Nanobody variants against a bacterial toxin

The starting design is a nanobody (VHH) that sits against strands and nearby loops of its target, a bacterial toxin. All structures and outcomes here are computed rather than measured, so each statement about binding is a prediction from a modeled interface.

Starting design: QVQLVESGGALVQPGGSLRLSCAASGFTGPFITMRWYRQAPGKEREWVAAILLVLDHPTYEDSVKGRFTISRDDARNTVYLQMNSLKPEDTAVYYCAAQDSNRPSYSRDETGYRHWGQGTQVTVSS

Target: MDIIWDKNKNDLLKLSRNISFEEISEKIVNKEYIDIIENPIREDQLYFIMSINNYIWILLFIIDEKLNIVLKTAFPSRKFNMKYGGRK

The two are predicted to dock like this:
């Protein structure tokens, strides 16, 4: 299992959201995520739900034909923070 | 040719247990996900449970959470659904589906290739 991403997207996230796929991938490897959910309309889109800096973030990913985890984007979510926020 | 075959459906009393199996054959590539759906008479098919195989991560519909458990046996290319504390509202035909990582070169599919079984009947009645 490999975790891969687009370098330009990672650079954008570092600049705009002060988050990196390197630190997210470390959390994935260590199973530091609350849940994984599917988009009910687009079943090929998957979301990690994870806590970063005491806030709930959604990490959008897909699985490619070689079974790599391909990280697409990450964003904080008020909806999921209300649902999962305050969990340790 | 990929085939999924469900088995294990039966008539059972409320509070009973059943274990469904979904055996896969006729493929050489990996599946991304294996899912269970069910369809009660006169209702639309609904999602029940899934397992994301690369992360060994199960997910469940809220009404079955805590009662149903999805599991896998890679040696037999089989996924199971253990159903405990069965209720009359669990009565349905249960289907498995698999998301294949391979796509035919002629496909116009927007997503990965999905395969379905024929279904197995579960009836919960006293």
């Amino acid at each position: 299992m490999d975790i891969i991403w687009d370098k330009n997207k990672n650079d954008l996230l570092k600049l705009s959201r002060n988050i990196s796929f390197e630190e997210i991938s470390e959390k994935i490897v260590n199973k530091e995520y609350i849940d994984i959910i599917e988009n009910p309309i687009r079943e090929d889109q998957l979301y990690f739900i994870m806590s970063i800096n005491n806030y709930i973030w959604i990490l959008l990913f897909i699985i490619d034909e070689k079974l790599n985890i391909v990280l697409k984007t990450a964003f904080p979510s008020r909806k999921f923070n209300m649902k999962y926020g305050g969990r340790k | 040719q990929v085939q999924l075959v469900e088995s294990g459906g039966a008539l059972v009393q409320p509070g009973g247990s059943l274990r469904l199996s979904c055996a896969a054959s006729g493929f050489t590539g990996p599946f991304i996900t294996m899912r269970w759906y069910r369809q009660a008479p006169g209702k639309e098919r609904e999602w029940v449970a899934a397992i994301l195989l690369v992360l060994d991560h199960p997910t469940y519909e809220d009404s079955v959470k805590g009662r149903f458990t999805i599991s896998r046996d890679d040696a037999r290319n089989t996924v199971y659904l253990q159903m405990n504390s069965l209720k009359p509202e669990d009565t349905a035909v249960y289907y498995c589906a698999a998301q294949d990582s391979n796509r035919p070169s002629y496909s116009r599919d927007e997503t990965g290739y999905r395969h379905w079984g024929q279904g197995t009947q579960v009836t919960v009645s006293s």

Residues are numbered sequentially along each chain, not by an antibody scheme. In the binder's CDR2, Leu55 nestles among the toxin's Ile36, Phe48, Phe61 and Ile69, Leu52 and Val54 add hydrophobic contact, and His57 hydrogen-bonds to a strand. In CDR1, Pro30 and Ile32 rest on the toxin's Leu67 and Ile63 respectively, while Ser101 in CDR3 meets its Glu65.

1. How does the binder fare with His57Ile + Arg114His? It is predicted to bind more weakly than the start. His57 hydrogen-bonds to the toxin's Asp35 and Ile36 backbone, which an isoleucine side chain cannot do, while Arg114 in CDR3 has no lasting contact. That suggests position 57 as the cause, but the edits come together and the variant's pose is uncertain.

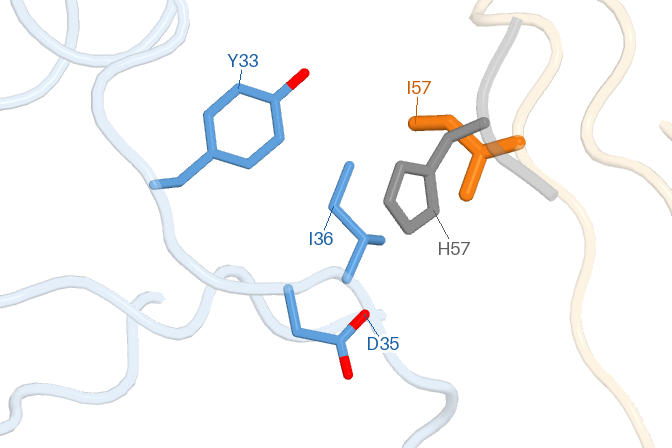
His57Ile beside the toxin's Tyr33, Asp35 and Ile36, with the old side chain gray, the new one orange and target residues blue. The close-ups each come from a single predicted structure, whose polar contacts are dashed; the text counts only contacts that most of the models share.

2. What follows from Arg35Lys + Leu55Val? Predicted binding is weaker. Arg35 in CDR1 forms a salt bridge with the toxin's Glu38, and Leu55 reaches into its hydrophobic cluster. Both replacements are similar in chemistry but shorter, so either may fall short of its partners. No reliable pose shows which.

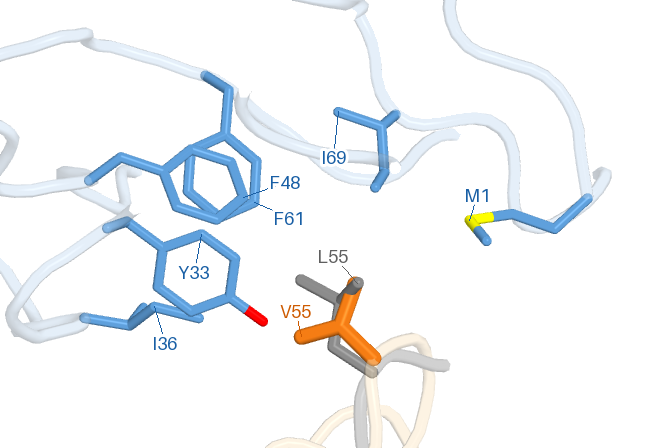
Leu55Val among the toxin's Ile36, Phe48, Phe61 and Ile69.

3. What does Thr59Val do in CDR2? The variant is predicted to bind more weakly. Thr59 only grazes the toxin's Asp35 and Ile36. Valine is about the same size but has no hydroxyl, so polarity may matter here, though its contacts cannot be placed with confidence.

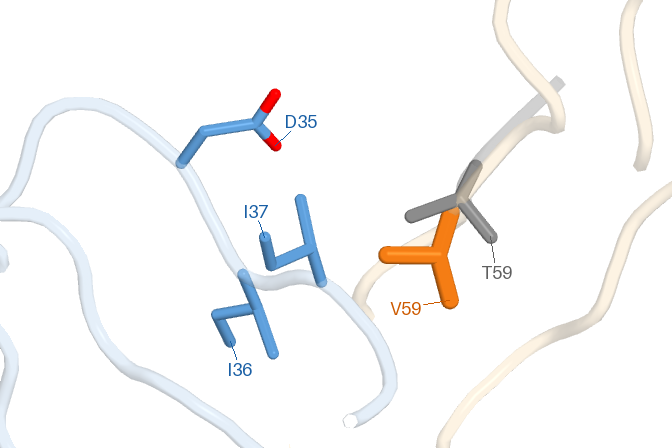
Thr59Val near the toxin's Asp35, Ile36 and Ile37.

4. How does Ile32Tyr + His57Arg compare with the start? It is expected to bind more weakly. A bulky tyrosine might crowd the toxin's Ile63, where Ile32 rests, and arginine might be too long to reproduce the hydrogen bonds of His57, despite a charge that suits the toxin's Asp35. With the pose unresolved, both remain guesses.

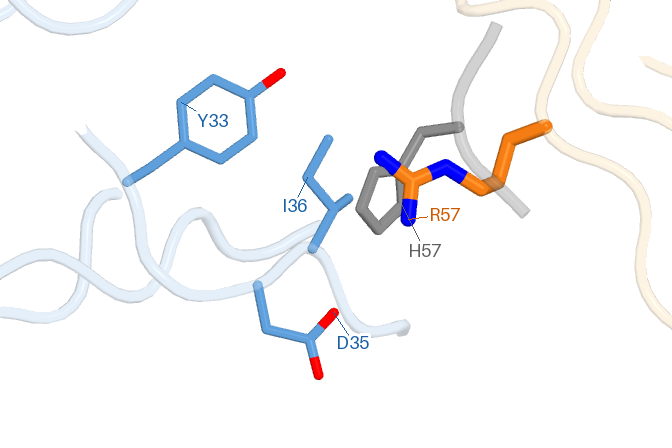
His57Arg beside the toxin's Tyr33, Asp35 and Ile36.

5. What is the effect of Leu52Phe? Predicted binding is about the same, and the start remains the current lead. Leu52 lies against the toxin's Ile36 and Leu46. This nonpolar surface may accept an aromatic ring too, although where the ring settles is unclear.

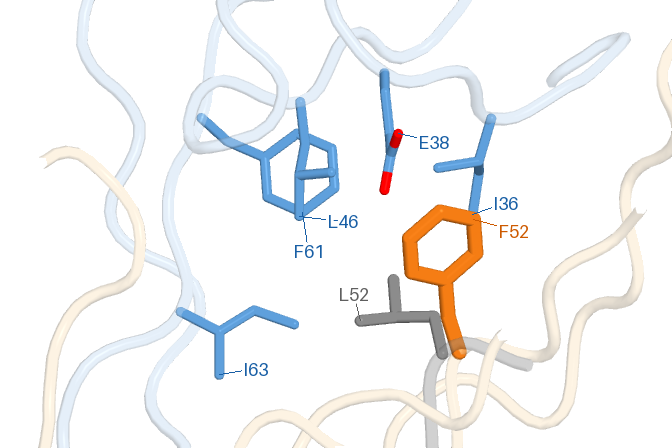
Leu52Phe near the toxin's Ile36, Leu46, Phe61 and Ile63.

6. Where does Arg35Lys + His57Met leave the binder? This pair is predicted to bind more weakly. Methionine is a poor substitute for histidine's hydrogen bonds to the toxin's Asp35 and Ile36, and lysine may pair less well with its Glu38. Neither edit is tested alone, and no dependable pose emerges.

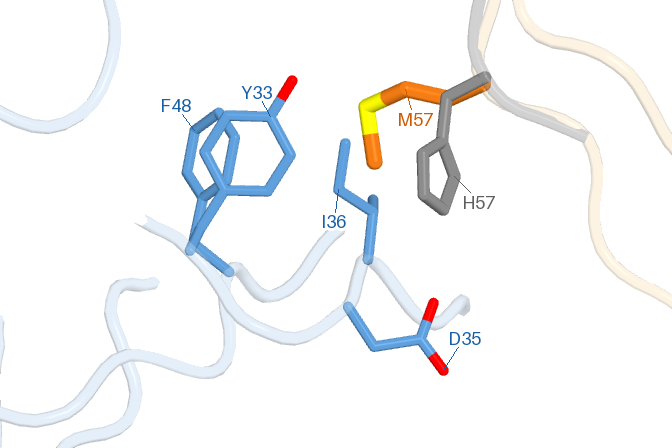
His57Met, laid onto the earlier design's pose, near the toxin's Tyr33, Asp35, Ile36 and Phe48.

7. What comes of Leu55Phe + Thr111Ser? Weaker binding is predicted. Thr111 in CDR3 has no consistent contact, so suspicion falls on position 55. A rigid ring may fit between the toxin's Phe48 and Phe61 less well than leucine does, but the variant's placement is too uncertain to say.

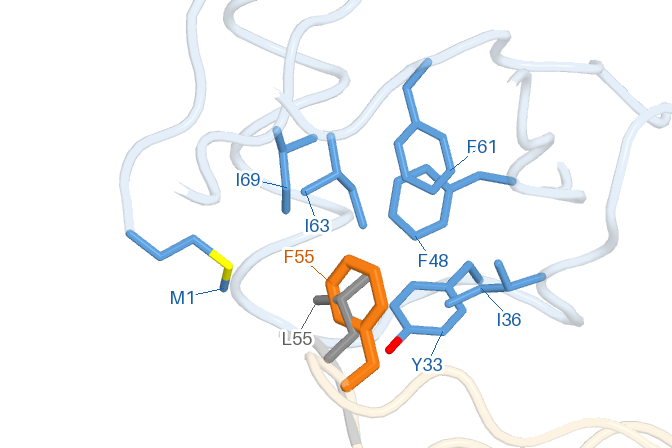
Leu55Phe among the toxin's Ile36, Phe48, Phe61 and Ile69.

8. How does Ile32Met perform? It is predicted to bind more weakly, so the current lead is still the start. Ile32 sits against the toxin's Ile63, whereas methionine's position is unsettled. Both are hydrophobic, which suggests that a compact, branched shape matters as well.

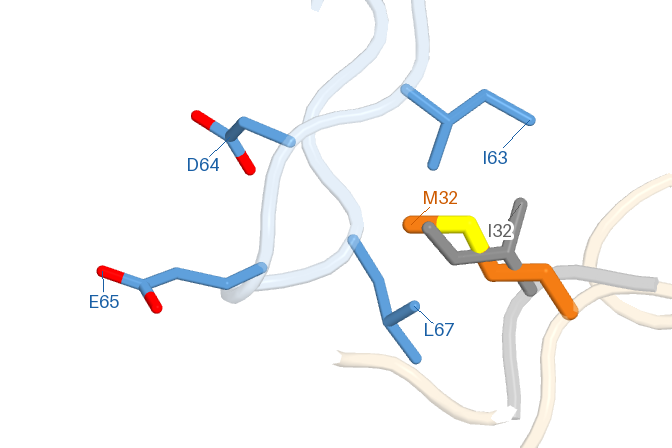
Ile32Met near the toxin's Ile63, Asp64, Glu65 and Leu67.

9. What does Asn102Ser do in CDR3? The variant is predicted to bind more tightly and becomes the current lead. Asn102 has no steady partner, while serine brushes the toxin's Glu65. So light a touch hardly explains the gain, and the smaller residue may instead help the loop settle.

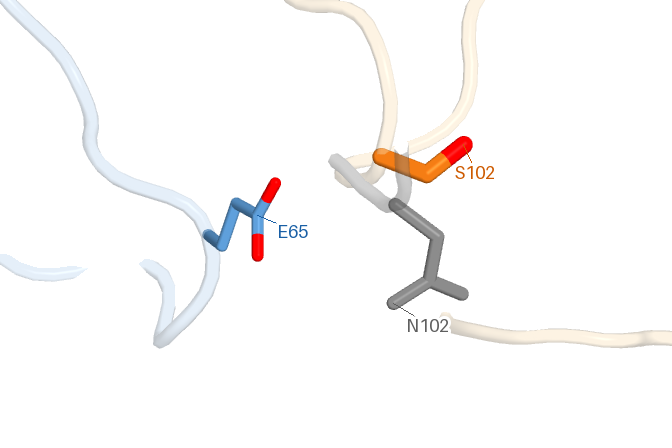
Asn102Ser beside the toxin's Glu65.

10. With Asn102Ser carried forward, what follows from Ser105Arg? Predicted binding is essentially unchanged, and the edit is not kept. Ser105 in CDR3 touches and hydrogen-bonds to the toxin's Glu43. Arginine keeps the contact and forms a salt bridge instead, apparently an even trade between polar interactions.

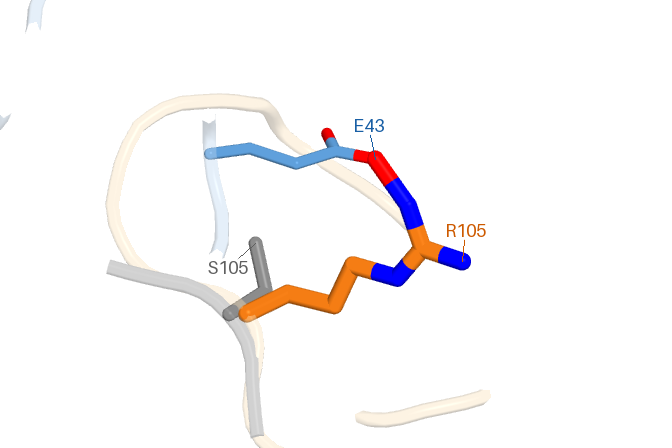
Ser105Arg beside the toxin's Glu43.

11. How does His57Trp + Pro104Ile compare with the current lead? It is predicted to bind far more weakly. Tryptophan may be too large for histidine's place by the toxin's Asp35 and Ile36. Pro104 only skims the toxin's Asp44 and Ile63, but its ring may hold CDR3 in shape. Either edit could contribute, and there is no trustworthy pose to consult.

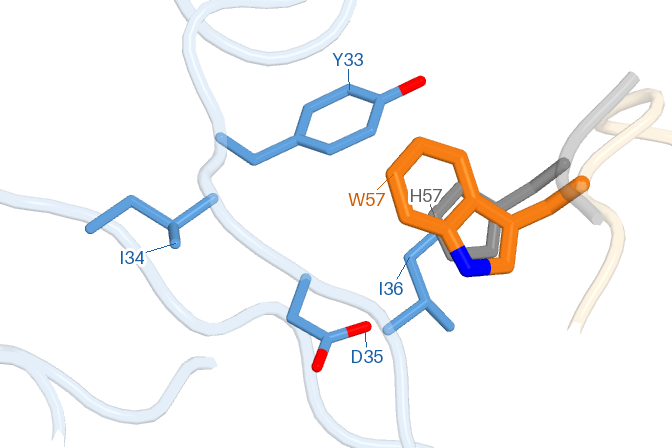
His57Trp near the toxin's Tyr33, Ile34, Asp35 and Ile36.

12. What is the effect of Gly29Tyr in CDR1? Tighter binding is predicted, and the edit joins Asn102Ser in the current lead. Gly29 makes no lasting contact, and tyrosine just reaches the toxin's Glu65. The contacts explain little, though replacing glycine could restrict the loop's motion.

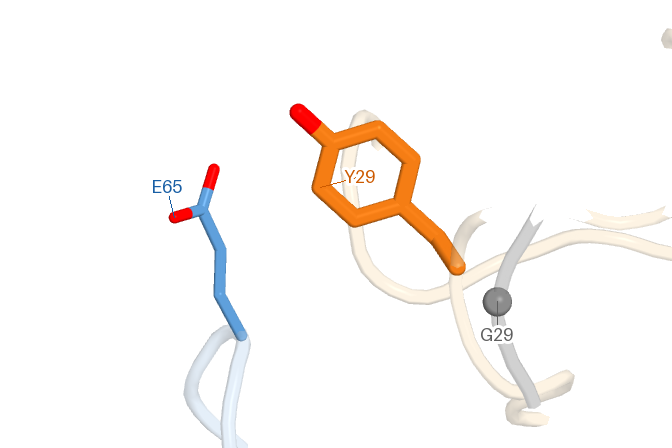
Gly29Tyr beside the toxin's Glu65.

13. What comes of Ser102Gly? The binder is predicted to bind more weakly. The faint contact with the toxin's Glu65 disappears, and the binder's Tyr106 loses both its backbone hydrogen bond to the toxin's Glu43 and its packing against Leu46. Position 102 thus seems to influence the wider loop, with serine suiting it better than asparagine or flexible glycine.

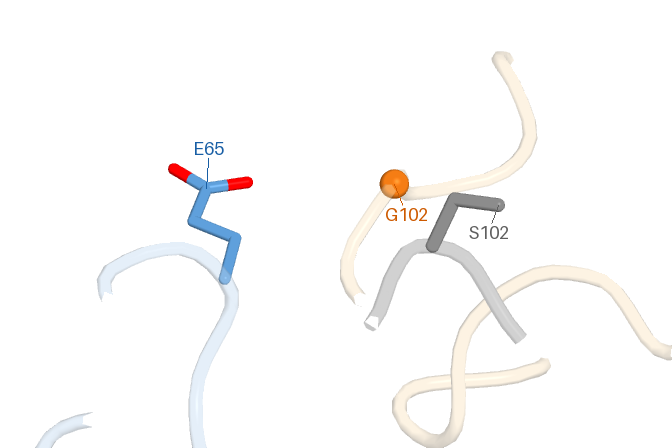
Ser102Gly near the toxin's Glu65.

14. How does Tyr106Arg fare in CDR3? Modeled binding is weaker. Tyr106 lies on the toxin's Asp44 and Leu46 and bonds backbone to backbone with its Glu43. Arginine merely grazes Asp44, and the binder's Leu55 loses a backbone hydrogen bond to the toxin's Lys31. A complementary charge apparently cannot replace the ring's packing.

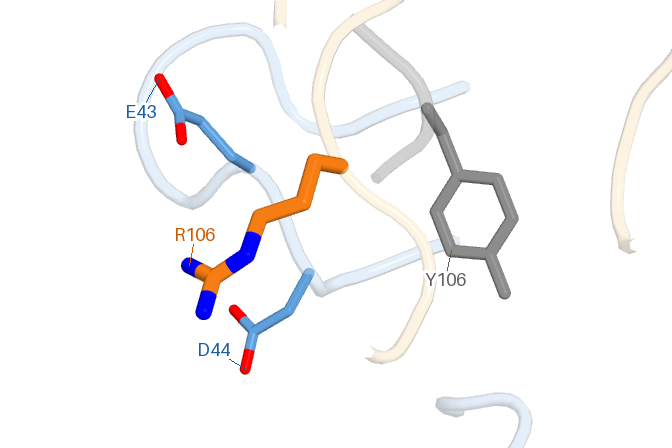
Tyr106Arg near the toxin's Glu43 and Asp44, with the old binder laid onto the new pose.

15. Where does Ile32Val + Ser101Lys leave the binder? It is predicted to bind far more weakly. The shorter valine scarcely reaches the toxin's Ile63. Lysine gives up serine's packing on the toxin's Glu65 and hydrogen bond to that residue's backbone, leaving only glancing contacts with the toxin's Asp44, Ile63, Asp64 and Glu65. Both losses plausibly count.

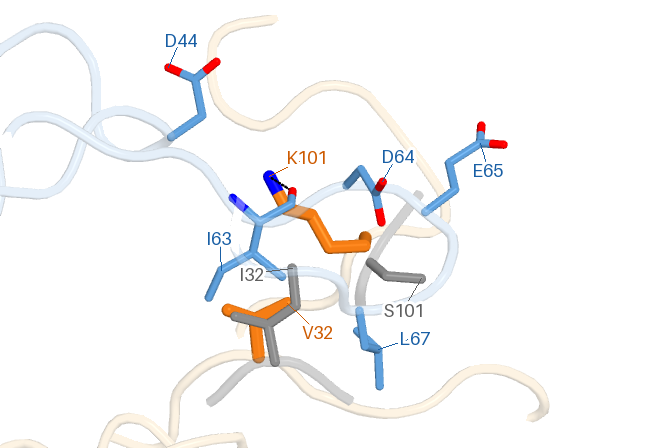
Ile32Val + Ser101Lys near the toxin's Asp44, Ile63, Asp64, Glu65 and Leu67.

16. What does Leu52Met do? The prediction is weaker binding. Methionine meets the same toxin residues as leucine does in the current lead (Ile36, Leu46 and Ile63), and the binder's Val54 even gains contact with the toxin's Leu67. The contacts do not account for this round's result.

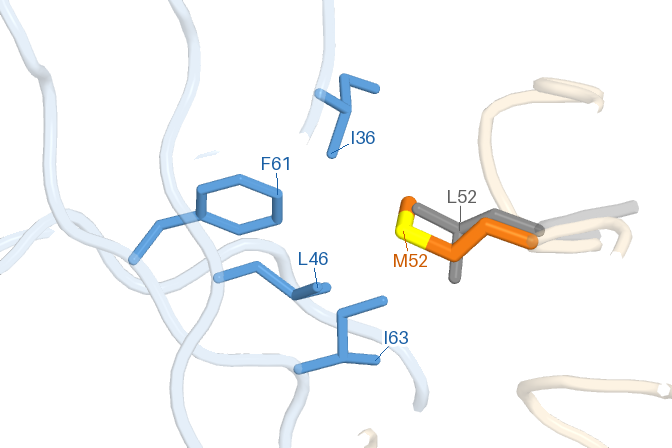
Leu52Met among the toxin's Ile36, Leu46, Phe61 and Ile63.

17. How does Ser101Asn compare with the current lead? It is predicted to bind more weakly. Asparagine hydrogen-bonds to the toxin's backbone at Asp64 instead of Glu65, and the binder's Tyr106 loses its backbone bond to the toxin's Glu43. The longer side chain may nudge CDR3 out of position.

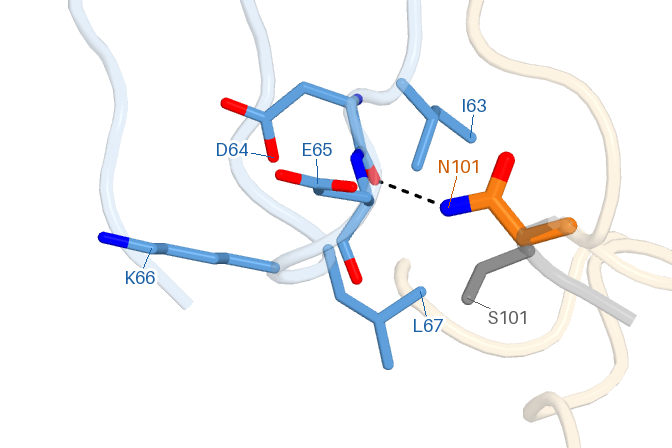
Ser101Asn beside the toxin's Ile63, Asp64, Glu65, Lys66 and Leu67.

18. What follows from Ile32Leu + Arg114Leu? The variant is predicted to bind more tightly, and both edits enter the current lead. Leu32 rests on the toxin's Ile63 as isoleucine does, position 114 still has no steady contact, and Ser101 loses its hold on the toxin's Glu65. These contacts do not explain the gain, and neither edit can be credited alone.

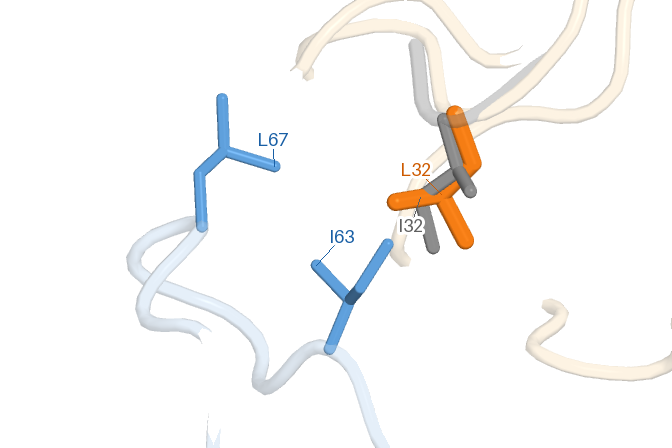
Ile32Leu beside the toxin's Ile63 and Leu67.

19. What is the effect of Ser105Met? Weaker binding is expected, and the edit is dropped. Methionine lies against the toxin's Glu43 without serine's hydrogen bond. The binder's Ser101 regains its contacts with the toxin's Glu65, but Leu52 parts from the toxin's Leu46. Since arginine is tolerated at position 105, this acidic spot probably prefers a polar partner.

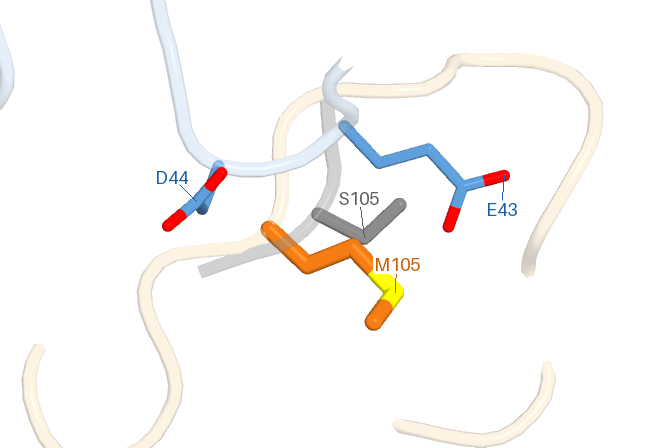
Ser105Met near the toxin's Glu43 and Asp44.

The best design of the series comes from round 18 and carries Gly29Tyr + Ile32Leu + Asn102Ser + Arg114Leu. It is predicted to bind far more tightly than the start, and its interface is modeled with confidence.

Final design: QVQLVESGGALVQPGGSLRLSCAASGFTYPFLTMRWYRQAPGKEREWVAAILLVLDHPTYEDSVKGRFTISRDDARNTVYLQMNSLKPEDTAVYYCAAQDSSRPSYSRDETGYLHWGQGTQVTVSS

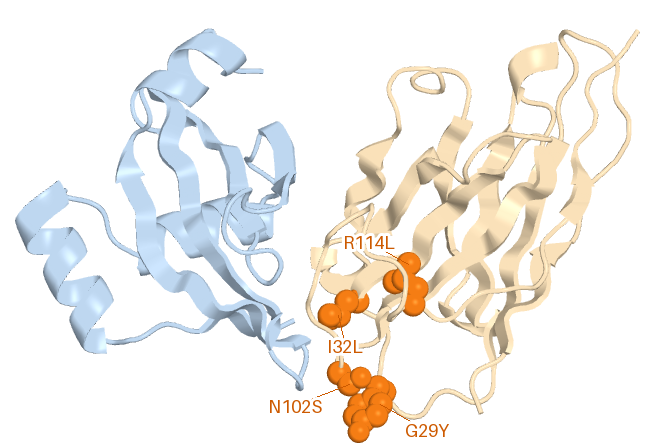
The whole final complex, with the toxin pale blue, the binder pale orange and side chains that differ from the start as orange spheres.

Against this toxin, the predictions favor well-fitted hydrophobic side chains on the strands. The binder's Leu55 meets the toxin's Ile36, Phe48, Phe61 and Ile69, Leu52 spans its Ile36, Leu46 and Ile63, Leu32 and Val54 also meet its Ile63, and Pro30 covers its Leu67. Phenylalanine is tolerated at binder position 52, but methionine is disfavored both there and at 32.

Around that core, they favor specific polar partners: the binder's His57 for the toxin's Asp35 and Ile36 backbone, serine or arginine at 105 for its Glu43, and Tyr106 bonding to that same loop while lying on its Asp44 and Leu46. At the binder's margins, they prefer Tyr29, Thr59 and serine at 101 and 102.

The predictions argue against longer side chains at binder position 101, glycine at 102, methionine at 105 and arginine at 106. Every variant replacing Arg35, Leu55 or His57 is also predicted to bind more weakly, although each carries a second edit and the Arg35 salt bridge is absent from the final interface. Despite the toxin's acidic loops, no variant that introduces a positive charge improves predicted binding, so the predictions favor keeping shape and hydrogen bonds over simply matching charge.